# Side-chain chemistry at a nanobody interface with a sulfocyanin-like protein

A surface built largely from loops poses an awkward chemical problem: proline rings and aliphatic side chains lie beside exposed backbone and scattered charges, so a binder must cover nonpolar patches without stranding polar groups. Here that surface belongs to a sulfocyanin-like C-terminal domain-containing protein from Gemmatimonadota, possibly represented by only one domain, and the binder is a nanobody. All structures and binding outcomes below are predictions, with no experimental measurement behind them.

Target sequence: MTRRFCVLVGMAMVSVRAGMAQNPPAPPPPPPQAPPAAAPARPAPTTQSPQIDCNWLSVDSATKTATFQLTAGLTALNSALNFNGFKDGGLTVTVPVNWNVVIQFTNHDGMLPHSAEVIDTVKPMPAGPLDPAFPRAMTVRLTQGLGSGEKDTIRFTASKAGSYLIFCGVPGHGLAGMWLHLRVSATDKQPTLTATSSAGR

Starting nanobody: QVQLVESGGGLVQPGGRLRLSCAASGFLSGILFAQWYRQSPGTERELVAAILIKNDKTDYGDSVKGRFTISRDNAKTTVYLEMNSLKPEDTATYYCSAIDRRGQYWGRGTQVTVSS

The predicted pose of the binder on its target:
Amino acid sequence: MTRRFCVLVGMAMVSVRAGMAQNPPAPPPPPPQAPPAAAPARPAPTTQSPQIDCNWLSVDSATKTATFQLTAGLTALNSALNFNGFKDGGLTVTVPVNWNVVIQFTNHDGMLPHSAEVIDTVKPMPAGPLDPAFPRAMTVRLTQGLGSGEKDTIRFTASKAGSYLIFCGVPGHGLAGMWLHLRVSATDKQPTLTATSSAGR
Amino acid sequence: QVQLVESGGGLVQPGGRLRLSCAASGFLSGILFAQWYRQSPGTERELVAAILIKNDKTDYGDSVKGRFTISRDNAKTTVYLEMNSLKPEDTATYYCSAIDRRGQYWGRGTQVTVSS
């Protein structure tokens, strides 16, 4: 069964963290490092549409909280400049308006730093971070990014219905397609996770 | 493994123009994108322009949009910053940066001074 959407019911949990936008990377390069051990081969992309993992989205209807697992560089797609194996808005997170949103960010990229923020939909894609669309709707180290294996949690209330992006704030990454859609819906009653109809590459 | 050398900075009057060059050497086949940054004394470093190597998509900082252009040569070893309609606020050290799967590389910078 190819999964194109997830509708989930019921779960509780959370903690809160504040973050601030930061300046671009600092000064001269570090000393030479030993070559890394060979990384295990990543699977080649298939010709099939990317698969949603319904475990990425959990819902607590009692607290009106949607928790989304956001993984930078989950696959090799787009030189690992992807969230959850999707690029260029290939995945849409939908939440009802006035729900609490928790995004649990993990950088799975073994080499490059990444971050995340929620911004208003914009075209063309900016080369750098923008102010978040909701207060504190960004990771720490927004511009510099978090290193391999590092985690952060975004928490905000989806207080305004509309169209938004979950966007990597590390300069160049969003321009390269490292972003997803977030829809805050005035009419939907439950959070959903859907892939767009266009095939990923 | 990648070395970057900026050139073309200097003193110019308001309204003038300059072209900065960033010569790249070393292992270049994995470069994903290149960038120009600038920093004035007492300020934080800011992104000026970026170019994605695969398809030449570009974007610019708001303060320079419409006045500056990032580009690269046919050999893909030199990245340029064409700066037009220069203002005193553009006075800064300009840094070239390139990014591959292994990390980010920086040049040493070139000074641009816009003054009458």
């Amino acid at each position: 069964m190819t999964r194109r959407f997830c509708v989930l019911v019921g779960m509780a949990m959370v903690s809160v963290r504040a973050g601030m936008a930061q300046n671009p990377p600092a000064p001269p390069p570090p000393p030479p490092q030993a070559p890394p051990a060979a990384a295990p081969a990543r699977p080649a992309p298939t010709t099939q549409s990317p698969q949603i993992d319904c475990n990425w989205l959990s819902v607590d209807s009692a607290t009106k909280t949607a928790t989304f697992q956001l993984t930078a560089g989950l696959t090799a797609l787009n030189s690992a400049l992807n969230f959850n194996g999707f690029k260029d808005g290939g995945l849409t997170v939908t939440v009802p308006v006035n729900w609490n949103v928790v995004i649990q960010f993990t950088n799975h990229d073994g080499m490059l730093p990444h971050s995340a923020e929620v911004i208003d939909t914009v075209k063309p894609m900016p080369a750098g971070p923008l102010d978040p669309a909701f207060p504190r709707a960004m990771t720490v180290r927004l511009t510099q990014g978090l290193g391999s294996g590092e985690k952060d949690t975004i928490r905000f209330t989806a207080s305004k219905a509309g169209s938004y992006l979950i966007f990597c704030g590390v300069p160049g990454h969003g321009l390269a397609g490292m972003w997803l859609h977030l829809r805050v819906s005035a009419t939907d009653k439950q959070p959903t996770l859907t892939a767009t109809s266009s095939a990923g590459r | 493994q990648v070395q970057l050398v900026e050139s073309g900075g200097g003193l110019v009057q308001p309204g003038g123009r300059l072209r900065l060059s960033c010569a790249a050497s070393g292992f270049l086949s994995g470069i994903l994108f290149a960038q120009w940054y600038r920093q004035s004394p007492g300020t934080e470093r800011e992104l000026v322009a970026a170019i994605l190597i695969k398809n030449d998509k570009t974007d610019y900082g708001d303060s320079v949009k419409g006045r500056f252009t990032i580009s690269r040569d046919n050999a893909k070893t030199t990245v340029y910053l064409e700066m037009n309609s220069l203002k005193p606020e553009d006075t800064a050290t300009y840094y070239c940066s390139a990014i591959d799967r292994r990390g980010q590389y920086w040049g040493r910078g070139t000074q641009v001074t816009v003054s009458s």

Numbering runs sequentially along each chain and follows no antibody scheme. Every mutant is made from, and compared with, the incumbent, the best design at that point. All changes are in the binder.

## F33->Y + Q104->I

With F33->Y + Q104->I installed, the nanobody is predicted to be a far inferior binder. In the incumbent, F33 of CDR1 rests against target G172 and H173, while Q104 of CDR3 has no persistent contact. The mutant finds no reliable binding position and is discarded. The new hydroxyl is the likelier cause, although the pair cannot establish that.

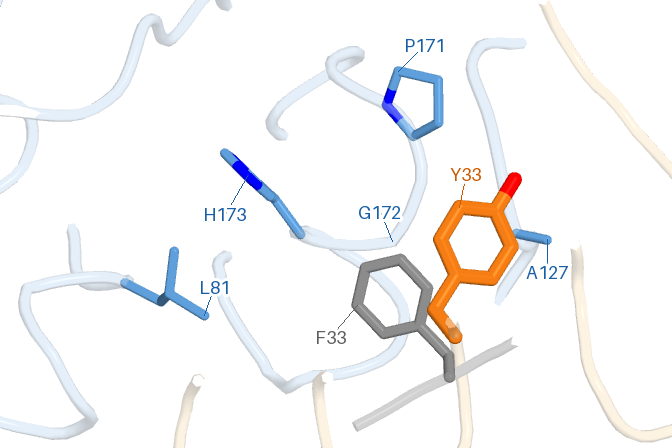
F33->Y near target G172 and H173, with the old side chain gray, the new one orange and target residues blue. Throughout, dashed lines are the polar contacts of just the one model drawn; the discussion ignores those that don't recur across predictions.

## F33->Y

Predicted affinity after F33->Y alone stands far below that of the incumbent. The contacts with target G172 and H173 again give way to an uncertain placement, so this change is sufficient to do the damage. Tyrosine adds only a hydroxyl, which suggests that the spot lacks either room or a hydrogen-bond partner for it. F33 stays.

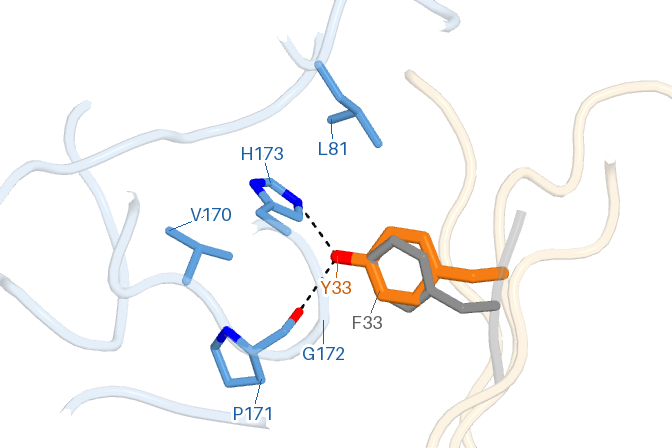
F33->Y beside target L81, V170, P171, G172 and H173.

## D100->T + R102->Q

For D100->T + R102->Q, the computed call is favorable, and this mutant becomes the incumbent. In CDR3, position 100 only grazes target L112 before and after, and glutamine lies against target M111 as arginine did. The binder repositions, but these contacts do not explain the gain. Removing charges beside nonpolar residues may lower the cost of shedding water, though neither change can be credited separately.

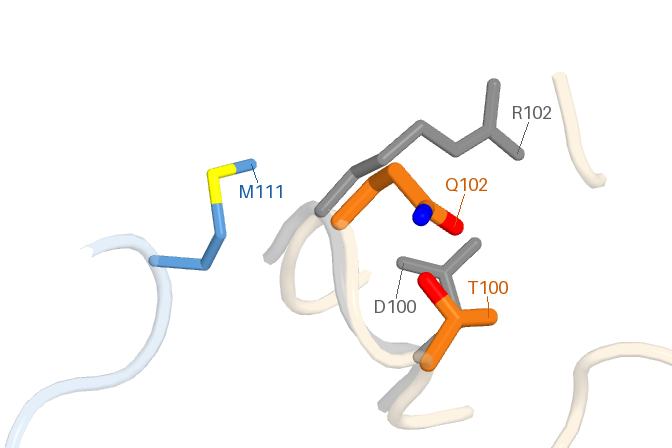
D100->T + R102->Q with target M111.

## T58->N + D59->I

Carrying T58->N + D59->I, the binder is expected to prove much weaker. In CDR2, T58 merely brushes target L175, whereas D59 lies against target P126 and A127 and hydrogen-bonds to the A127 backbone. The mutant has no dependable bound arrangement and is dropped. Isoleucine's side chain cannot hydrogen-bond, a plausible liability, but N58 may also contribute.

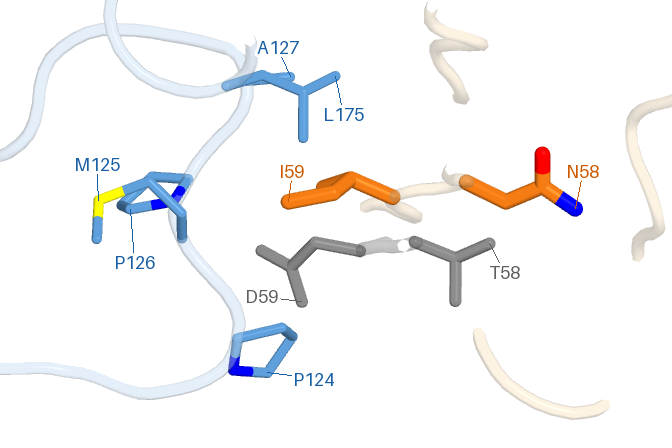
T58->N + D59->I near target P126, A127 and L175.

## F33->S + Q35->S

Modelled affinity after F33->S + Q35->S falls well short of the incumbent's. These CDR1 changes remove both the ring against target G172 and H173 and the glutamine that hydrogen-bonds to the backbone of target P171. No convincing complex emerges, perhaps because serines are too short and polar to cover this patch. Neither change is kept.

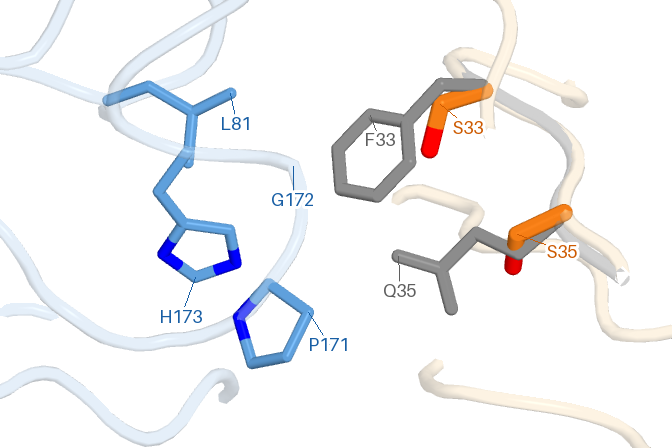
F33->S + Q35->S, laid onto the earlier design's pose, near target P171, G172 and H173.

## L52->V + D59->T

The predicted effect of L52->V + D59->T is strongly unfavorable. In a shifted pose, V52 of CDR2 touches target L175 as well as A176, which leucine already reached. T59 preserves the aspartate's contacts, adding a hydrogen bond to the backbone of target M125 and packing against L175. These richer contacts do not explain the loss; the aspartate's charge or geometry may matter. The incumbent stands.

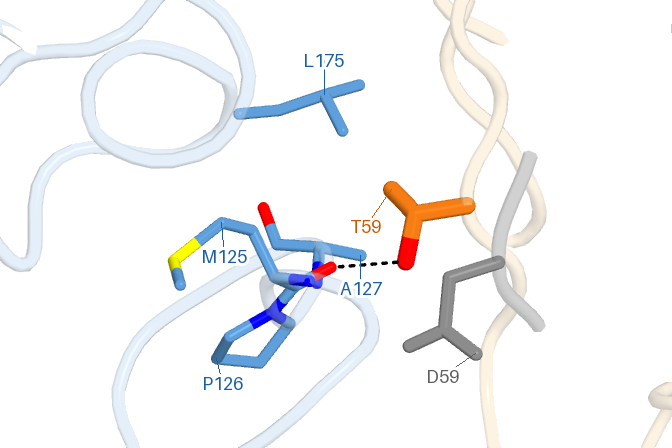
D59->T with target M125, P126, A127 and L175.

## F33->R + Q102->R

With F33->R + Q102->R in place, the model gives a markedly inferior binder. The incumbent's contacts, F33 with target G172 and H173 and Q102 with target M111, are replaced by no trustworthy pose, and the mutant is rejected. Because the starting design binds in the model with R102, suspicion falls mainly on the long, charged side chain at 33.

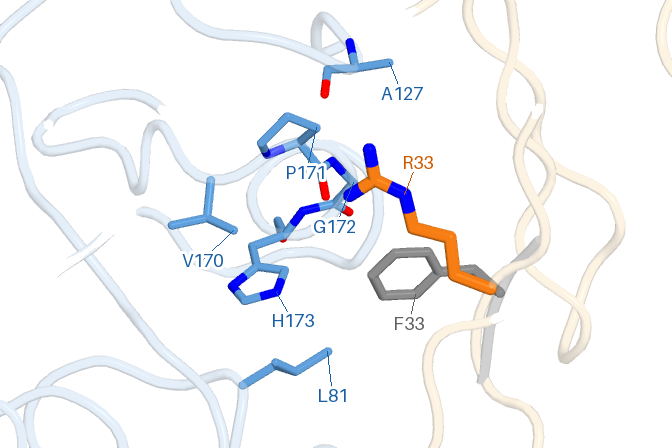
F33->R, laid onto the earlier design's pose, near target L81, G172 and H173.

## Q35->F

Computed affinity after Q35->F stands above that of the incumbent, which this mutant replaces. The hydrogen bond to the target P171 backbone is exchanged for a ring packed against P171 and G172. Proline and glycine offer good surfaces for an aromatic face, which probably outweighs the lost bond. As the binder resettles, its F33 also reaches target L81 and A176, and its K54 hydrogen-bonds to target N78.

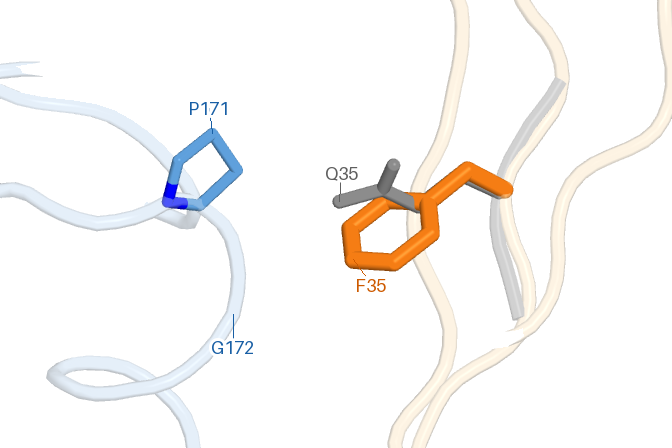
Q35->F beside target P171 and G172, with the old binder laid onto the new pose.

## L32->M + F33->Y

For L32->M + F33->Y, the prediction is sharply unfavorable. In the incumbent's CDR1, L32 meets target S79, and F33 sits among target L81, G172, H173 and A176. The mutant cannot be placed with confidence and is set aside. Tyrosine appears no more welcome with F35 nearby, and the effect of methionine remains unresolved.

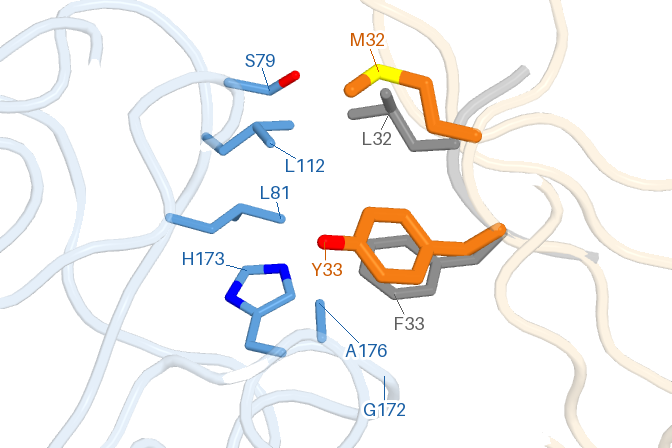
L32->M + F33->Y, laid onto the earlier design's pose, near target S79, L81, G172 and H173.

## F33->L + L52->V

With F33->L + L52->V installed, the nanobody is predicted to be a superior binder, and it becomes the incumbent. L33 retains target G172 and H173 but gives up L81 and A176, while V52 keeps leucine's contacts with target L175 and A176. The pose adjusts, bringing binder D59 against L175. Smaller nonpolar side chains may allow a better seating, although their contributions are inseparable. Valine's presence here also points toward T59 as the liability in the earlier pairing.

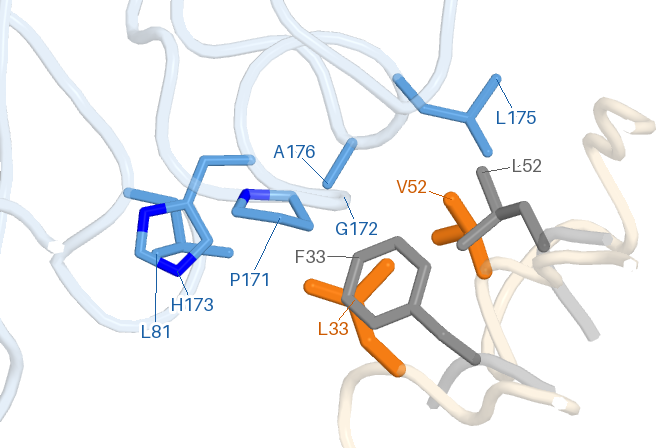
F33->L + L52->V among target G172, H173, L175 and A176.

## L33->K + K57->F

Expected affinity after L33->K + K57->F lies far beneath the incumbent's. L33 had covered target G172 and H173, and K57 of CDR2 had leaned on target L175; the mutant yields no credible pose and is discarded. Burying a charge at 33 would be costly, consistent with the arginine mutant, but F57 is not tested alone.

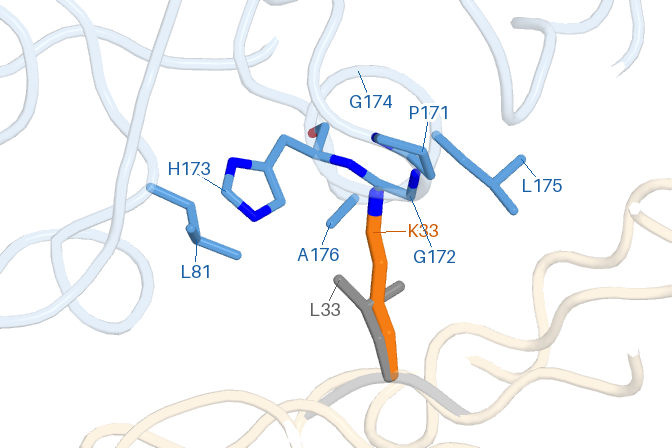
L33->K, laid onto the earlier design's pose, near target G172 and H173.

## A50->G + G103->E

The computed call on A50->G + G103->E is unfavorable, and neither change is retained. In CDR2, A50 skims target A127 and L175, and glycine skims only L175. In CDR3, position 103 remains marginal to target L112. With the shifted pose, binder R101 gains contact with target M111, but framework R45 leaves target P28. Lost packing or the added charge could be responsible.

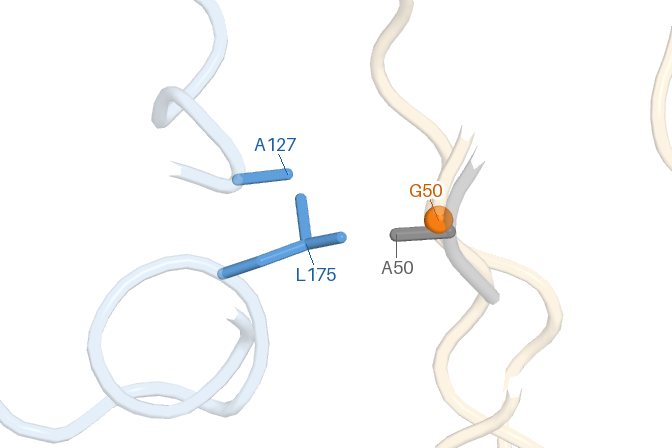
A50->G near target A127 and L175.

## L32->I + T58->I

Bearing L32->I + T58->I, the nanobody is predicted to be a roughly equivalent binder, so the incumbent remains. I32 meets target S79 as leucine did, and position 58 still only brushes target L175. The binder moves, its K57 forming a salt bridge with target D88 while its R45 loses target P28. These effects may offset each other.

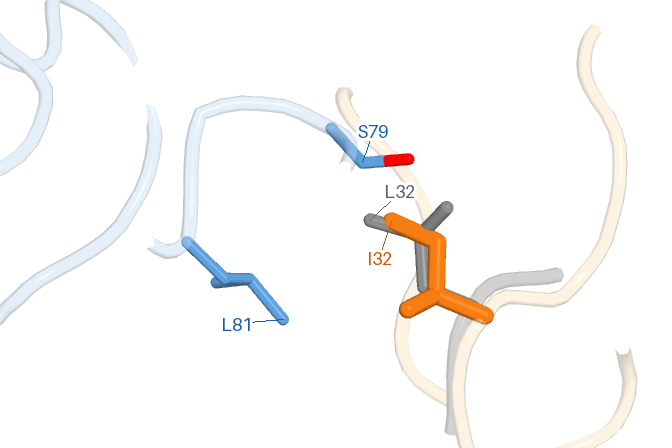
L32->I beside target S79 and L81.

## I99->S + R101->V

Predicted affinity after I99->S + R101->V stands far below the incumbent's, and both CDR3 changes are rejected. I99 packs against target L112, which serine fails to hold. R101, despite the nearby positive charge of target R42, forms a salt bridge with target D109, rests on target S79 and hydrogen-bonds to its backbone. Valine supplies none of this, just grazing target M111 and L112, and binder R45 slips from target P28 as the pose moves. Both the polar and nonpolar losses probably matter.

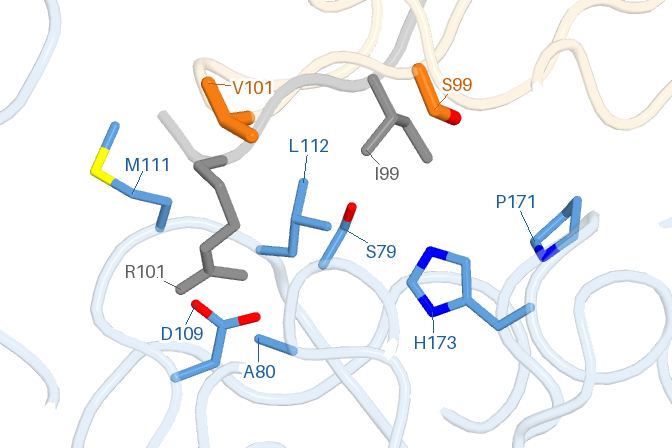
I99->S + R101->V near target S79, D109, M111 and L112.

## K57->M + D59->I

For K57->M + D59->I, the modelled verdict is strongly unfavorable, leaving the incumbent in place. M57 still meets target L175, and I59 still covers target P126, A127 and L175, but the pose shifts and the hydrogen bond to the A127 backbone disappears. That bond cannot be the whole explanation, since the T59 mutant keeps it and also fares badly. A preference for aspartate itself fits every result, although position 59 never changes alone.

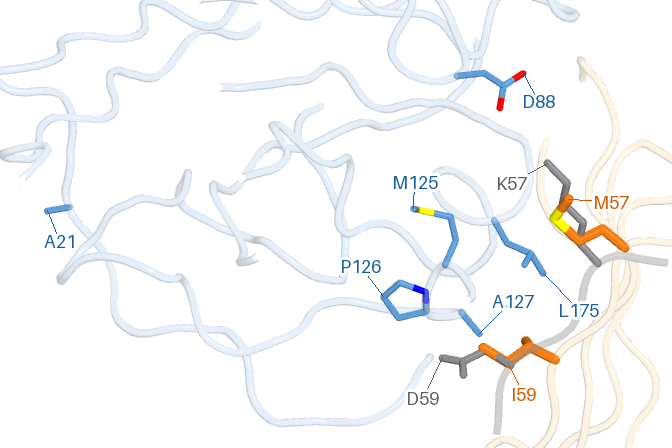
K57->M + D59->I near target P126, A127 and L175.

## What the target favors

The best design carries F33->L + Q35->F + L52->V + D100->T + R102->Q. It has a confidently modelled interface and is predicted to bind far better than the starting nanobody.

Final nanobody: QVQLVESGGGLVQPGGRLRLSCAASGFLSGILLAFWYRQSPGTERELVAAIVIKNDKTDYGDSVKGRFTISRDNAKTTVYLEMNSLKPEDTATYYCSAITRQGQYWGRGTQVTVSS

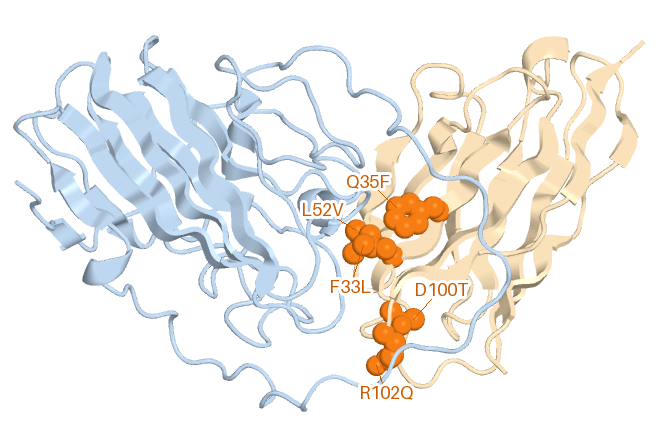
The final complex, with the target pale blue, the binder pale orange and side chains differing from the start as orange spheres.

The predictions favor nonpolar cover over target P171, G172 and H173, supplied by phenylalanine at binder position 35 and leucine at 33, with V52 against target L175 and A176. Around this patch they favor keeping D59 at the target A127 backbone, I99 against target L112, and R101 engaging target S79 and D109. Position 32 appears to accept leucine or isoleucine, and the neutral pair T100 and Q102 is preferred to the original charged pair.

They argue against tyrosine at 33 and, less directly, against serine or a positive charge there. Replacing D59 or shortening I99 and R101 together is likewise disfavored. Apart from F33->Y and Q35->F, these preferences rest on paired changes and remain inferences.